# Nanobody swaps against a SpoIIAA-like protein

The target is a SpoIIAA-like protein from Planctomycetia.

Target sequence: MADEIDVTIDEDLVEVHATGKLTRQMYEDHMPRLNEVIDKYGSLRILFFMKDFQGWSADGLWEDIKFESKHGGDISRLAIVGELRWHAGMAEVCNMFTSATVKYFDPGDLEVAREWIAADPK

Starting nanobody, numbered sequentially along the chain: QVQLVESGGGLVQAEGSLRLSCLVSGDIFSKALKGWYRQAPGKQREFVARIFVNGIKEYADSVRGRFTISKDNSKKTLYLQMGSLQPEDTAVYYCRLKRHGTYWGQGTQVTVSS

Here is the predicted structure of the unmutated complex.
């Protein structure tokens, strides 16, 4: 199955739908758009829906993500939607370097996740 | 420990002017989305003006051309210059910052008499 990603941006809300392996190319293709949102809004909210998670590429992507998270503080809320492998993968990332309010959702709860990420955070 | 304190409200005649200030404690001011909202009696709180982190300004249609939002990062203060005030501008005005969370002031009353 091909690795895929689709990124939709509405103001400071970013909805990501991905399948398979998360690669450096996906990161490089989309980070400029996300940086523009951060420059304008100061931060962003992310809903990340993953299907059939196959892990991260080994080419240093993990270190780039950790560097951005550590120095940015740029994610205010993060909805992690997907299977247990995805939750486990993201728990390590979120545990180490994010100041975001993080919530995990099962694959069938996408609409609940959308409601949560759209709500005004307290 | 972020606190927002509005000031500058009061009673003013129609066509008059007021300048609202919002003094912010804490380190989030420069990197926050900054805005003013208002709530008239019996109505929902509504957007008035905002200034984005990159300096872009937006205004509600009802105040465009009459109100000006500005900021002073060194003083951690957000301003709203209100001109050509009308009775319909009567409301409690709130400043708002958004940086990871949303922070509101307690509001300042603006009353415009005819």
């Amino acid at each position: 199955m091909a690795d895929e990603i689709d990124v939709t941006i509405d103001e400071d809300l970013v909805e990501v739908h991905a399948t398979g392996k998360l690669t450096r190319q996906m990161y490089e293709d989309h980070m400029p758009r996300l940086n523009e949102v951060i420059d304008k809004y100061g931060s962003l909210r992310i809903l990340f829906f993953m299907k059939d998670f196959q892990g991260w590429s080994a080419d240093g992507l993990w270190e780039d993500i950790k560097f951005e998270s550590k120095h940015g503080g740029d994610i205010s809320r993060l909805a992690i939607v997907g299977e247990l492998r995805w939750h486990a993968g993201m728990a390590e990332v979120c545990n180490m370097f994010t100041s975001a309010t993080v919530k995990y959702f099962d694959p069938g709860d996408l609409e609940v996740a959308r409601e949560w990420i759209a709500a005004d955070p307290k | 420990q972020v606190q927002l304190v509005e000031s500058g409200g009061g009673l003013v005649q129609a066509e008059g002017s007021l300048r609202l200030s919002c003094l912010v404690s804490g380190d989030i001011f420069s990197k926050a989305l900054k805005g003013w909202y208002r709530q008239a009696p019996g109505k929902q709180r509504e957007f008035v003006a905002r200034i984005f982190v990159n300096g872009i300004k937006e205004y509600a249609d009802s105040v465009r051309g009459r109100f000006t939002i500005s900021k002073d990062n060194s003083k951690k203060t957000l301003y709203l210059q209100m001109g050509s005030l009308q009775p319909e501008d009567t409301a409690v005005y709130y400043c708002r910052l958004k940086r990871h969370g949303t922070y509101w002031g307690q509001g300042t009353q603006v009353t415009v008499s005819s």

Every structure and binding effect described here is computed, not measured.

## L33N

The L33N mutant ranks far lower than the starting nanobody, which remains the working design. Leu33, in CDR1, only grazes the target's Tyr41, and with asparagine there the complex cannot be modelled reliably. So light a contact does not explain the drop, though a polar amide may be a poor neighbor for the aromatic ring.

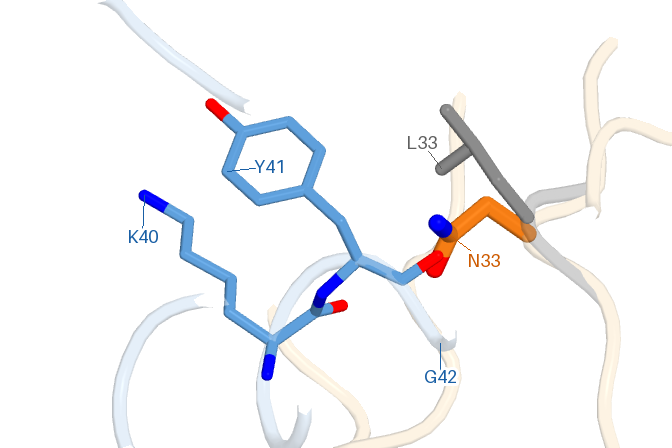
L33N laid onto the earlier pose near target Lys40, Tyr41 and Gly42, with the old side chain gray, the new one orange and target residues blue. Throughout, dashed lines are the polar contacts of just the one model drawn; only those that persist from model to model count as bonds in the text.

## F52Y and N54K

Together, F52Y and N54K are predicted to bind much worse. In CDR2, Phe52 rests against the target's helical Lys40 and Tyr41, and Asn54 against Asp39 and Lys40. The mutant has no dependable placement. A new lysine could be repelled by target Lys40, but the pair does not separate the two swaps.

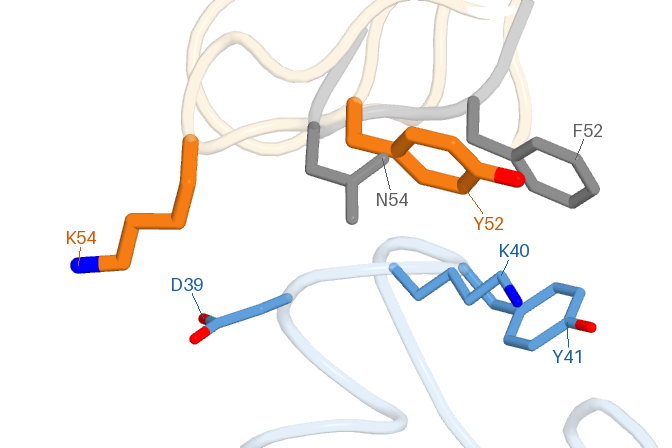
N54K and F52Y beside target Asp39, Lys40 and Tyr41.

## L33F and T102Y

With L33F and T102Y, the nanobody ranks far below the working design. Leu33 brushes the target's Tyr41, and Thr102, in CDR3, brushes its Pro121. Both become large aromatics, and the binding mode turns uncertain. Either ring might be too bulky for its site.

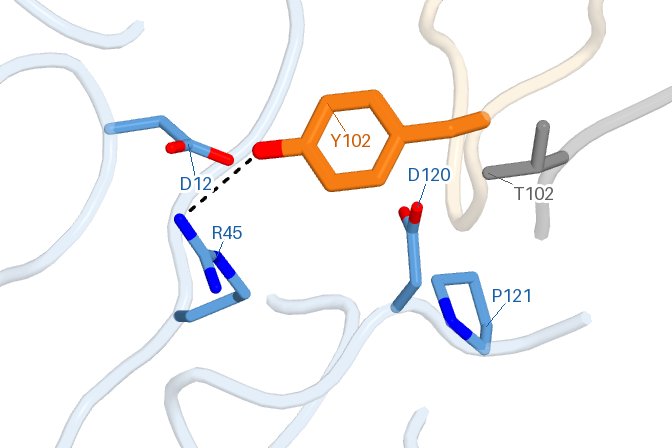
T102Y near target Asp12, Arg45, Asp120 and Pro121.

## F52M

F52M ranks lower. Methionine keeps the position hydrophobic but gives up the flat ring that lies against target Lys40 and Tyr41, and no trustworthy complex emerges. Shape probably matters here as well as hydrophobicity.

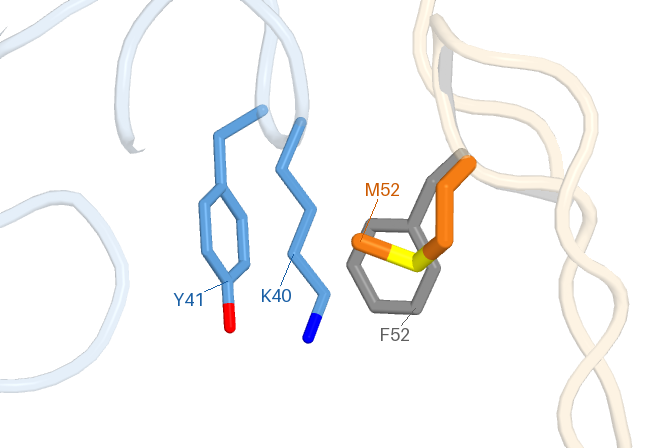
F52M next to target Lys40 and Tyr41.

## F52H

Changing the same residue by F52H gives a mutant predicted to bind far worse. Histidine keeps a ring, but a smaller and more polar one, and the nanobody's placement is unresolved. The target's Tyr41 and the hydrocarbon stem of its Lys40 seem to prefer a broader, less polar face.

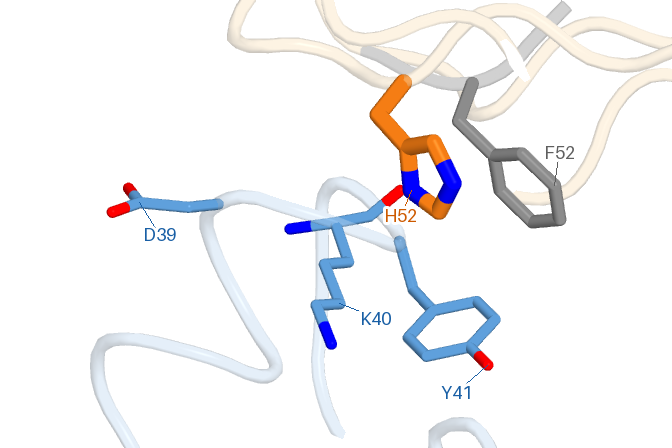
F52H alongside target Asp39, Lys40 and Tyr41.

## F52D and V53E

The pair F52D and V53E ranks much worse. Besides Phe52's contacts, the working design has Val53 lying against target Tyr41 and Gly42, with a hydrogen bond between its backbone and that of target Lys40. The mutant cannot be positioned with confidence. Acids might seem to suit a lysine, but burying them in place of hydrophobic side chains is likely costly.

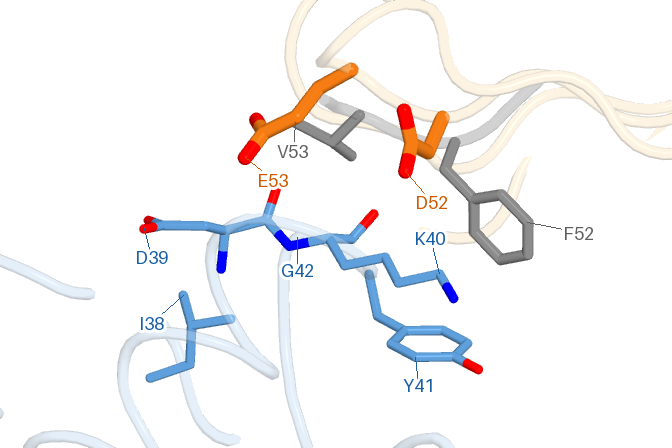
V53E and F52D laid onto the earlier pose, by target residues Ile38 to Gly42.

## V53M and H100Y

Combining V53M with H100Y sends the nanobody far down the ranking. Val53 sits at the end of the target helix, while His100, in CDR3, touches target Gly73 and Ser76 and hydrogen-bonds to the Gly73 backbone. Both replacements are larger, and no reliable structure results. Crowding at either site is plausible.

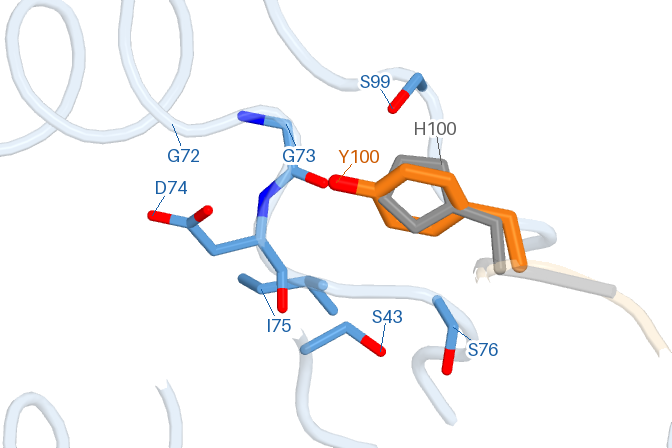
H100Y laid onto the earlier pose, near target Ser43 and Gly72 to Ser76.

## K31L

The K31L mutant is predicted to bind worse. Lys31, in CDR1, makes only glancing contact with the target's Gly42, yet replacing its charge with a hydrophobic side chain leaves the complex uncertain. The contacts offer no clear reason.

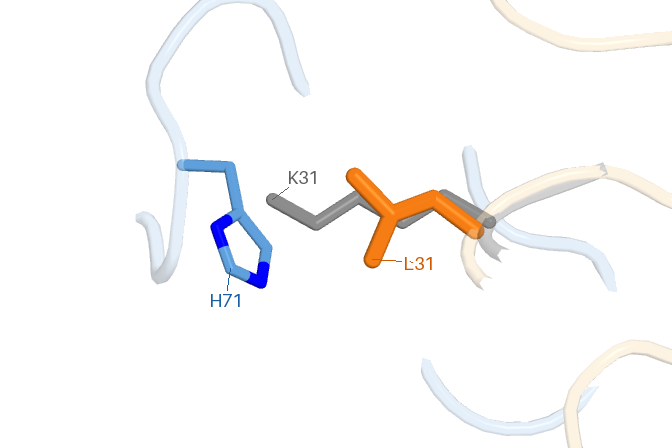
K31L near target His71.

## R99G

R99G ranks about level with the working design and is not carried forward. Arg99, in CDR3, hydrogen-bonds to the backbone of target Gly42. Glycine loses that bond and just skims target Ser43 and Ser76, while the nanobody's Leu33 settles more firmly against target Tyr41. The arginine's bond appears dispensable in this pose, or is offset by the closer fit elsewhere.

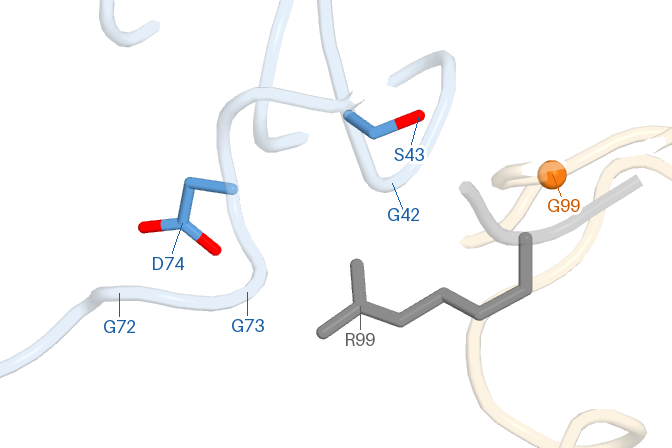
R99G among target Gly42, Ser43, Gly72, Gly73 and Asp74.

## H100N and T102S

The mutant carrying H100N and T102S is predicted to bind far better and becomes the working design. The pose shifts. Where His100 bonded to the backbone of target Gly73, Asn100 lies against target Ser76 and Arg77 and hydrogen-bonds to both, with a backbone bond to Arg77 as well. Ser102 trades threonine's faint contact with target Pro121 for a backbone hydrogen bond to target Asp120.

Elsewhere, the nanobody's Arg96 gains a salt bridge to target Glu11, Asn54 a hydrogen bond to target Asp39, and Leu33 firmer contact with target Tyr41. Smaller polar side chains may let CDR3 seat against this polar surface, though neither swap can be credited alone.

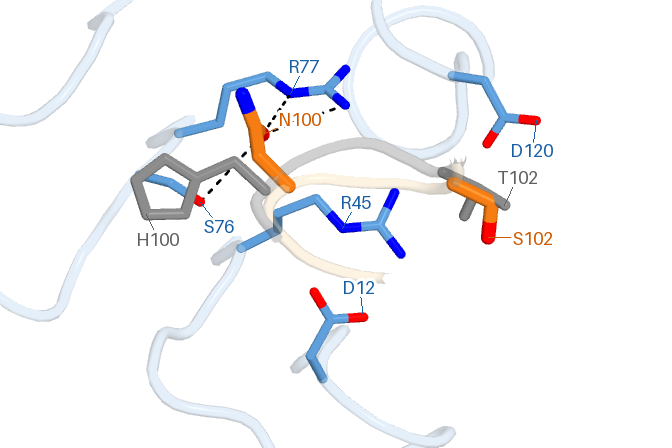
H100N and T102S, with the old binder laid onto the new pose, near target Asp12, Arg45, Ser76, Arg77 and Asp120.

## F52Y and K98N

Adding F52Y and K98N makes a mutant that ranks higher still, and both swaps are kept. Tyr52 covers target Lys40 and Tyr41 as phenylalanine did. In CDR3, Lys98 lay against target Glu11 and Tyr41 and formed salt bridges to Glu11 and Asp12, but also sat close to the positive Arg45. Asn98 only lightly meets Glu11, Asp12 and Tyr41, and the nanobody's Asn54 loses a hydrogen bond to target Asp39.

Relief of charge repulsion may outweigh the lost bridges, or the tyrosine may contribute. Since tyrosine is accommodated here, N54K becomes the likelier cause of the earlier pair's drop.

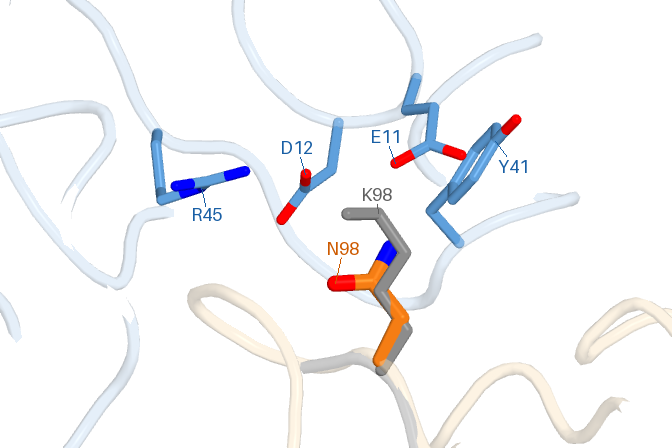
K98N amid target Glu11, Asp12, Tyr41 and Arg45.

## L33V and G101F

L33V with G101F ranks far worse than the working design. Val33 still meets target Tyr41. Gly101, in CDR3, lightly bordered target Asp12, Arg45, Arg77, Asp120 and Pro121, whereas phenylalanine presses against Arg77 and Ala119 to Pro121.

Meanwhile the nanobody's Val53 loses contact with target Gly42, Tyr103 leaves Pro121, and Asn54 loses its backbone bond to Asp39. The ring may wedge the partners apart, although the valine's share is unknown.

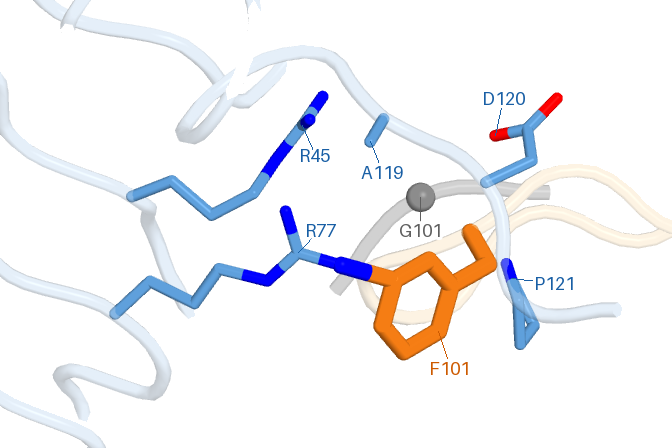
G101F by target Arg45, Arg77, Ala119, Asp120 and Pro121.

## R96Y and R99G

A mutant with R96Y and R99G is predicted to bind much worse. Arg96, in CDR3, supplies a salt bridge to target Glu11, while Arg99 now only fringes target Tyr41 to Ser43, Gly73 and Pro121. Without these arginines, the model settles on no convincing complex. R99G alone changed little earlier, which points to the loss of Arg96, though that comparison involved a different pose.

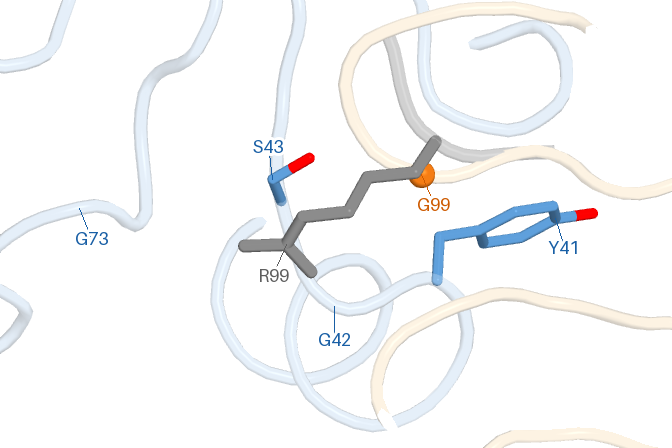
R99G laid onto the earlier pose, near target Tyr41, Gly42, Ser43 and Gly73.

## N54R and R99H

Swapping in N54R and R99H lowers the rank sharply. Asn54 nestles against target Asp39 and Lys40, bonding backbone to backbone with Asp39, while Arg99's contacts are marginal. The mutant's orientation is unreliable. As with N54K, a long positive side chain may be unwelcome beside target Lys40, but neither swap at position 54 is tested alone.

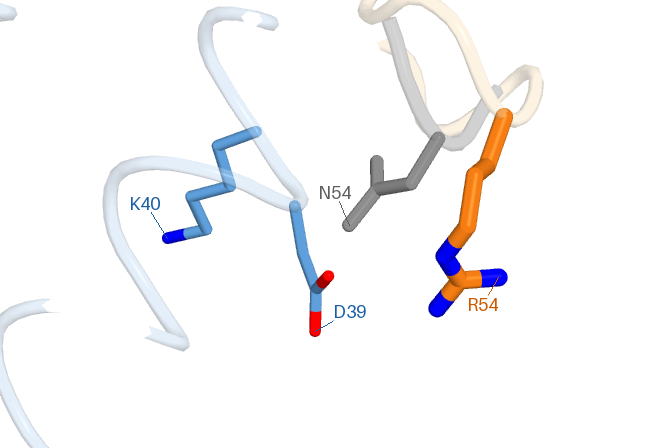
N54R laid onto the earlier pose, beside target Asp39 and Lys40.

## L33I and N100H

L33I plus N100H ranks far lower. Ile33 keeps the contact with target Tyr41, but the pose shifts. His100 gives up asparagine's hydrogen bonds to target Ser76 and Arg77, returning to the Gly73 backbone and lying against Asp74 and Ser76.

The nanobody's Lys31 and Arg99 gain salt bridges to target Asp74, and Arg99 also bonds to the Gly73 backbone. However, Arg96 loses target Glu11, Ser102 loses Asp120, and Tyr103 loses Pro121. Ser102 is still present, so the reversal suggests that Asn100 is important for holding the higher-ranked pose.

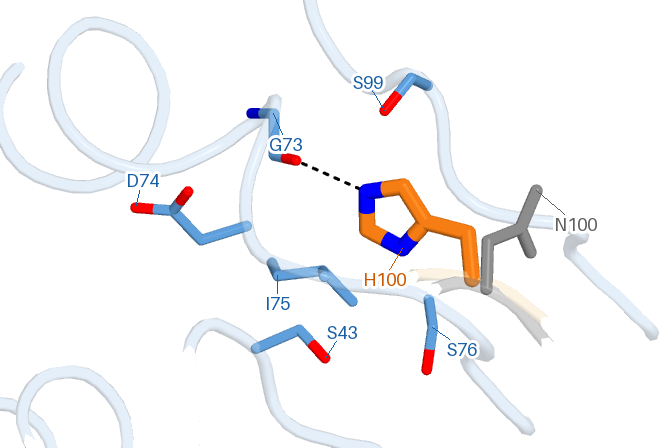
N100H, with the old binder laid onto the new pose, near target Ser43 and Gly73 to Ser76.

## R99Y and N100D

For R99Y with N100D, predicted binding is much worse. Tyrosine replaces the lightly engaged Arg99, aspartate replaces the amide that bonds to target Ser76 and Arg77, and the complex becomes doubtful. Aspartate might appear to suit an arginine, but its side chain cannot donate hydrogen bonds as asparagine's does. That loss, or the new ring next door, could be responsible.

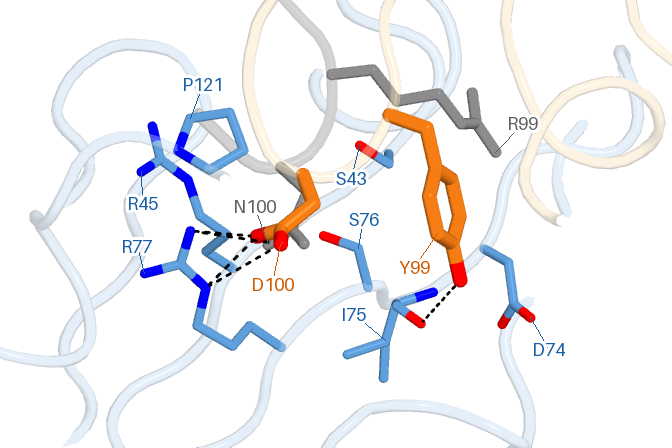
N100D and R99Y near target Ser43, Arg45, Asp74, Ser76, Arg77 and Pro121.

## Y52K

The Y52K mutant ranks far below the working design. It removes the ring covering target Lys40 and Tyr41 and brings a positive charge near that lysine, leaving no credible placement. This fits the apparent preference for a six-membered aromatic ring at position 52.

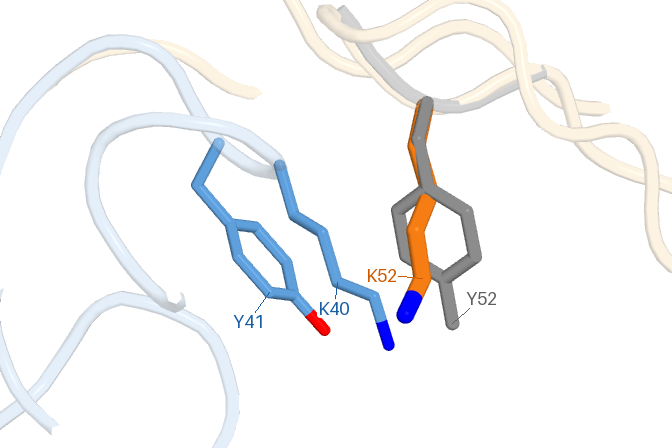
Y52K laid onto the earlier pose, beside target Lys40 and Tyr41.

## L33A

L33A is predicted to bind better and becomes the working design. Alanine still contacts target Tyr41. The nanobody's Arg50, in CDR2, gains a salt bridge to target Glu11 and Asn98 closes against Tyr41, while Val53 loses its contact with target Gly42. A small nonpolar side chain may leave room for neighbors to approach, without the polarity that asparagine introduced.

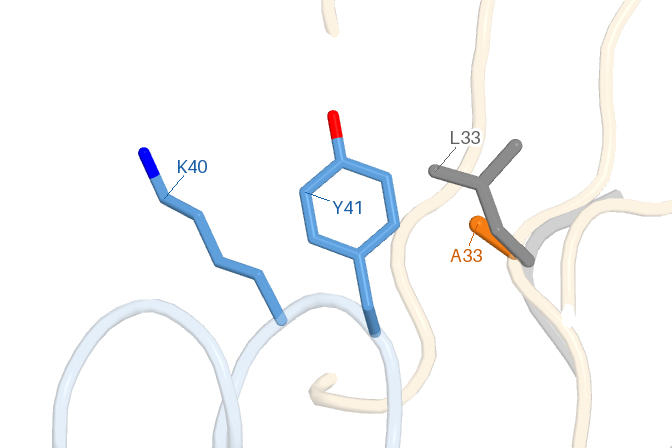
L33A next to target Lys40 and Tyr41.

## What the target wants from a binder

The best design overall carries L33A, F52Y, K98N, H100N and T102S. It ranks far above the start, and its interface is predicted with confidence.

Final nanobody: QVQLVESGGGLVQAEGSLRLSCLVSGDIFSKAAKGWYRQAPGKQREFVARIYVNGIKEYADSVRGRFTISKDNSKKTLYLQMGSLQPEDTAVYYCRLNRNGSYWGQGTQVTVSS

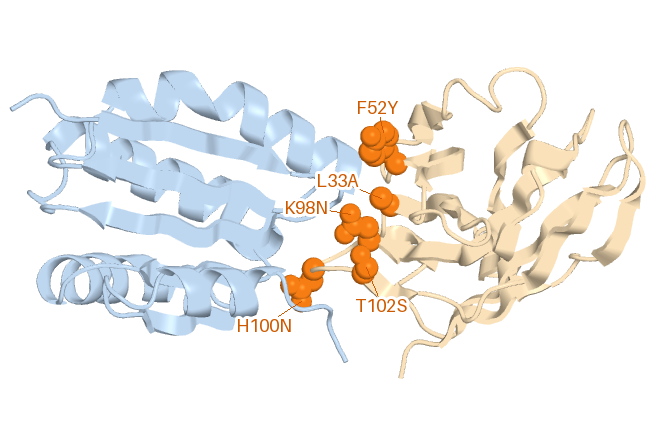
The whole final complex, with the target pale blue, the nanobody pale orange and side chains that differ from the start as orange spheres.

At the target helix ending in Asp39, Lys40 and Tyr41, the predictions favor tyrosine or phenylalanine at nanobody position 52 and a small nonpolar residue at 33. Val53 and Asn54 add close contact and backbone hydrogen bonds to target Lys40 and Asp39, respectively.

Around target Glu11, they favor the nanobody's Arg50 and Arg96 as salt-bridge partners. Neutral Asn98 hydrogen-bonds to Glu11 in the final model and avoids placing a positive charge near target Arg45.

For the rest of CDR3, they favor compact residues at 100 to 102. Asn100 hydrogen-bonds to target Ser76 and Arg77 and makes backbone bonds with Asp12 and Arg77. Gly101 adds no bulk, Ser102 makes a backbone bond with target Asp120, and Tyr103 rests on target Pro121.

The predictions disfavor methionine, histidine or a charge at nanobody position 52, asparagine at 33 and leucine at 31. On the weaker evidence of paired swaps, they also disfavor positive side chains at 54, losing Arg96, aspartate at 100, and rings at 100 to 102. Extra contacts alone are a poor guide, since mutants that gain them while losing the hold on target Pro121 and other anchors rank far lower.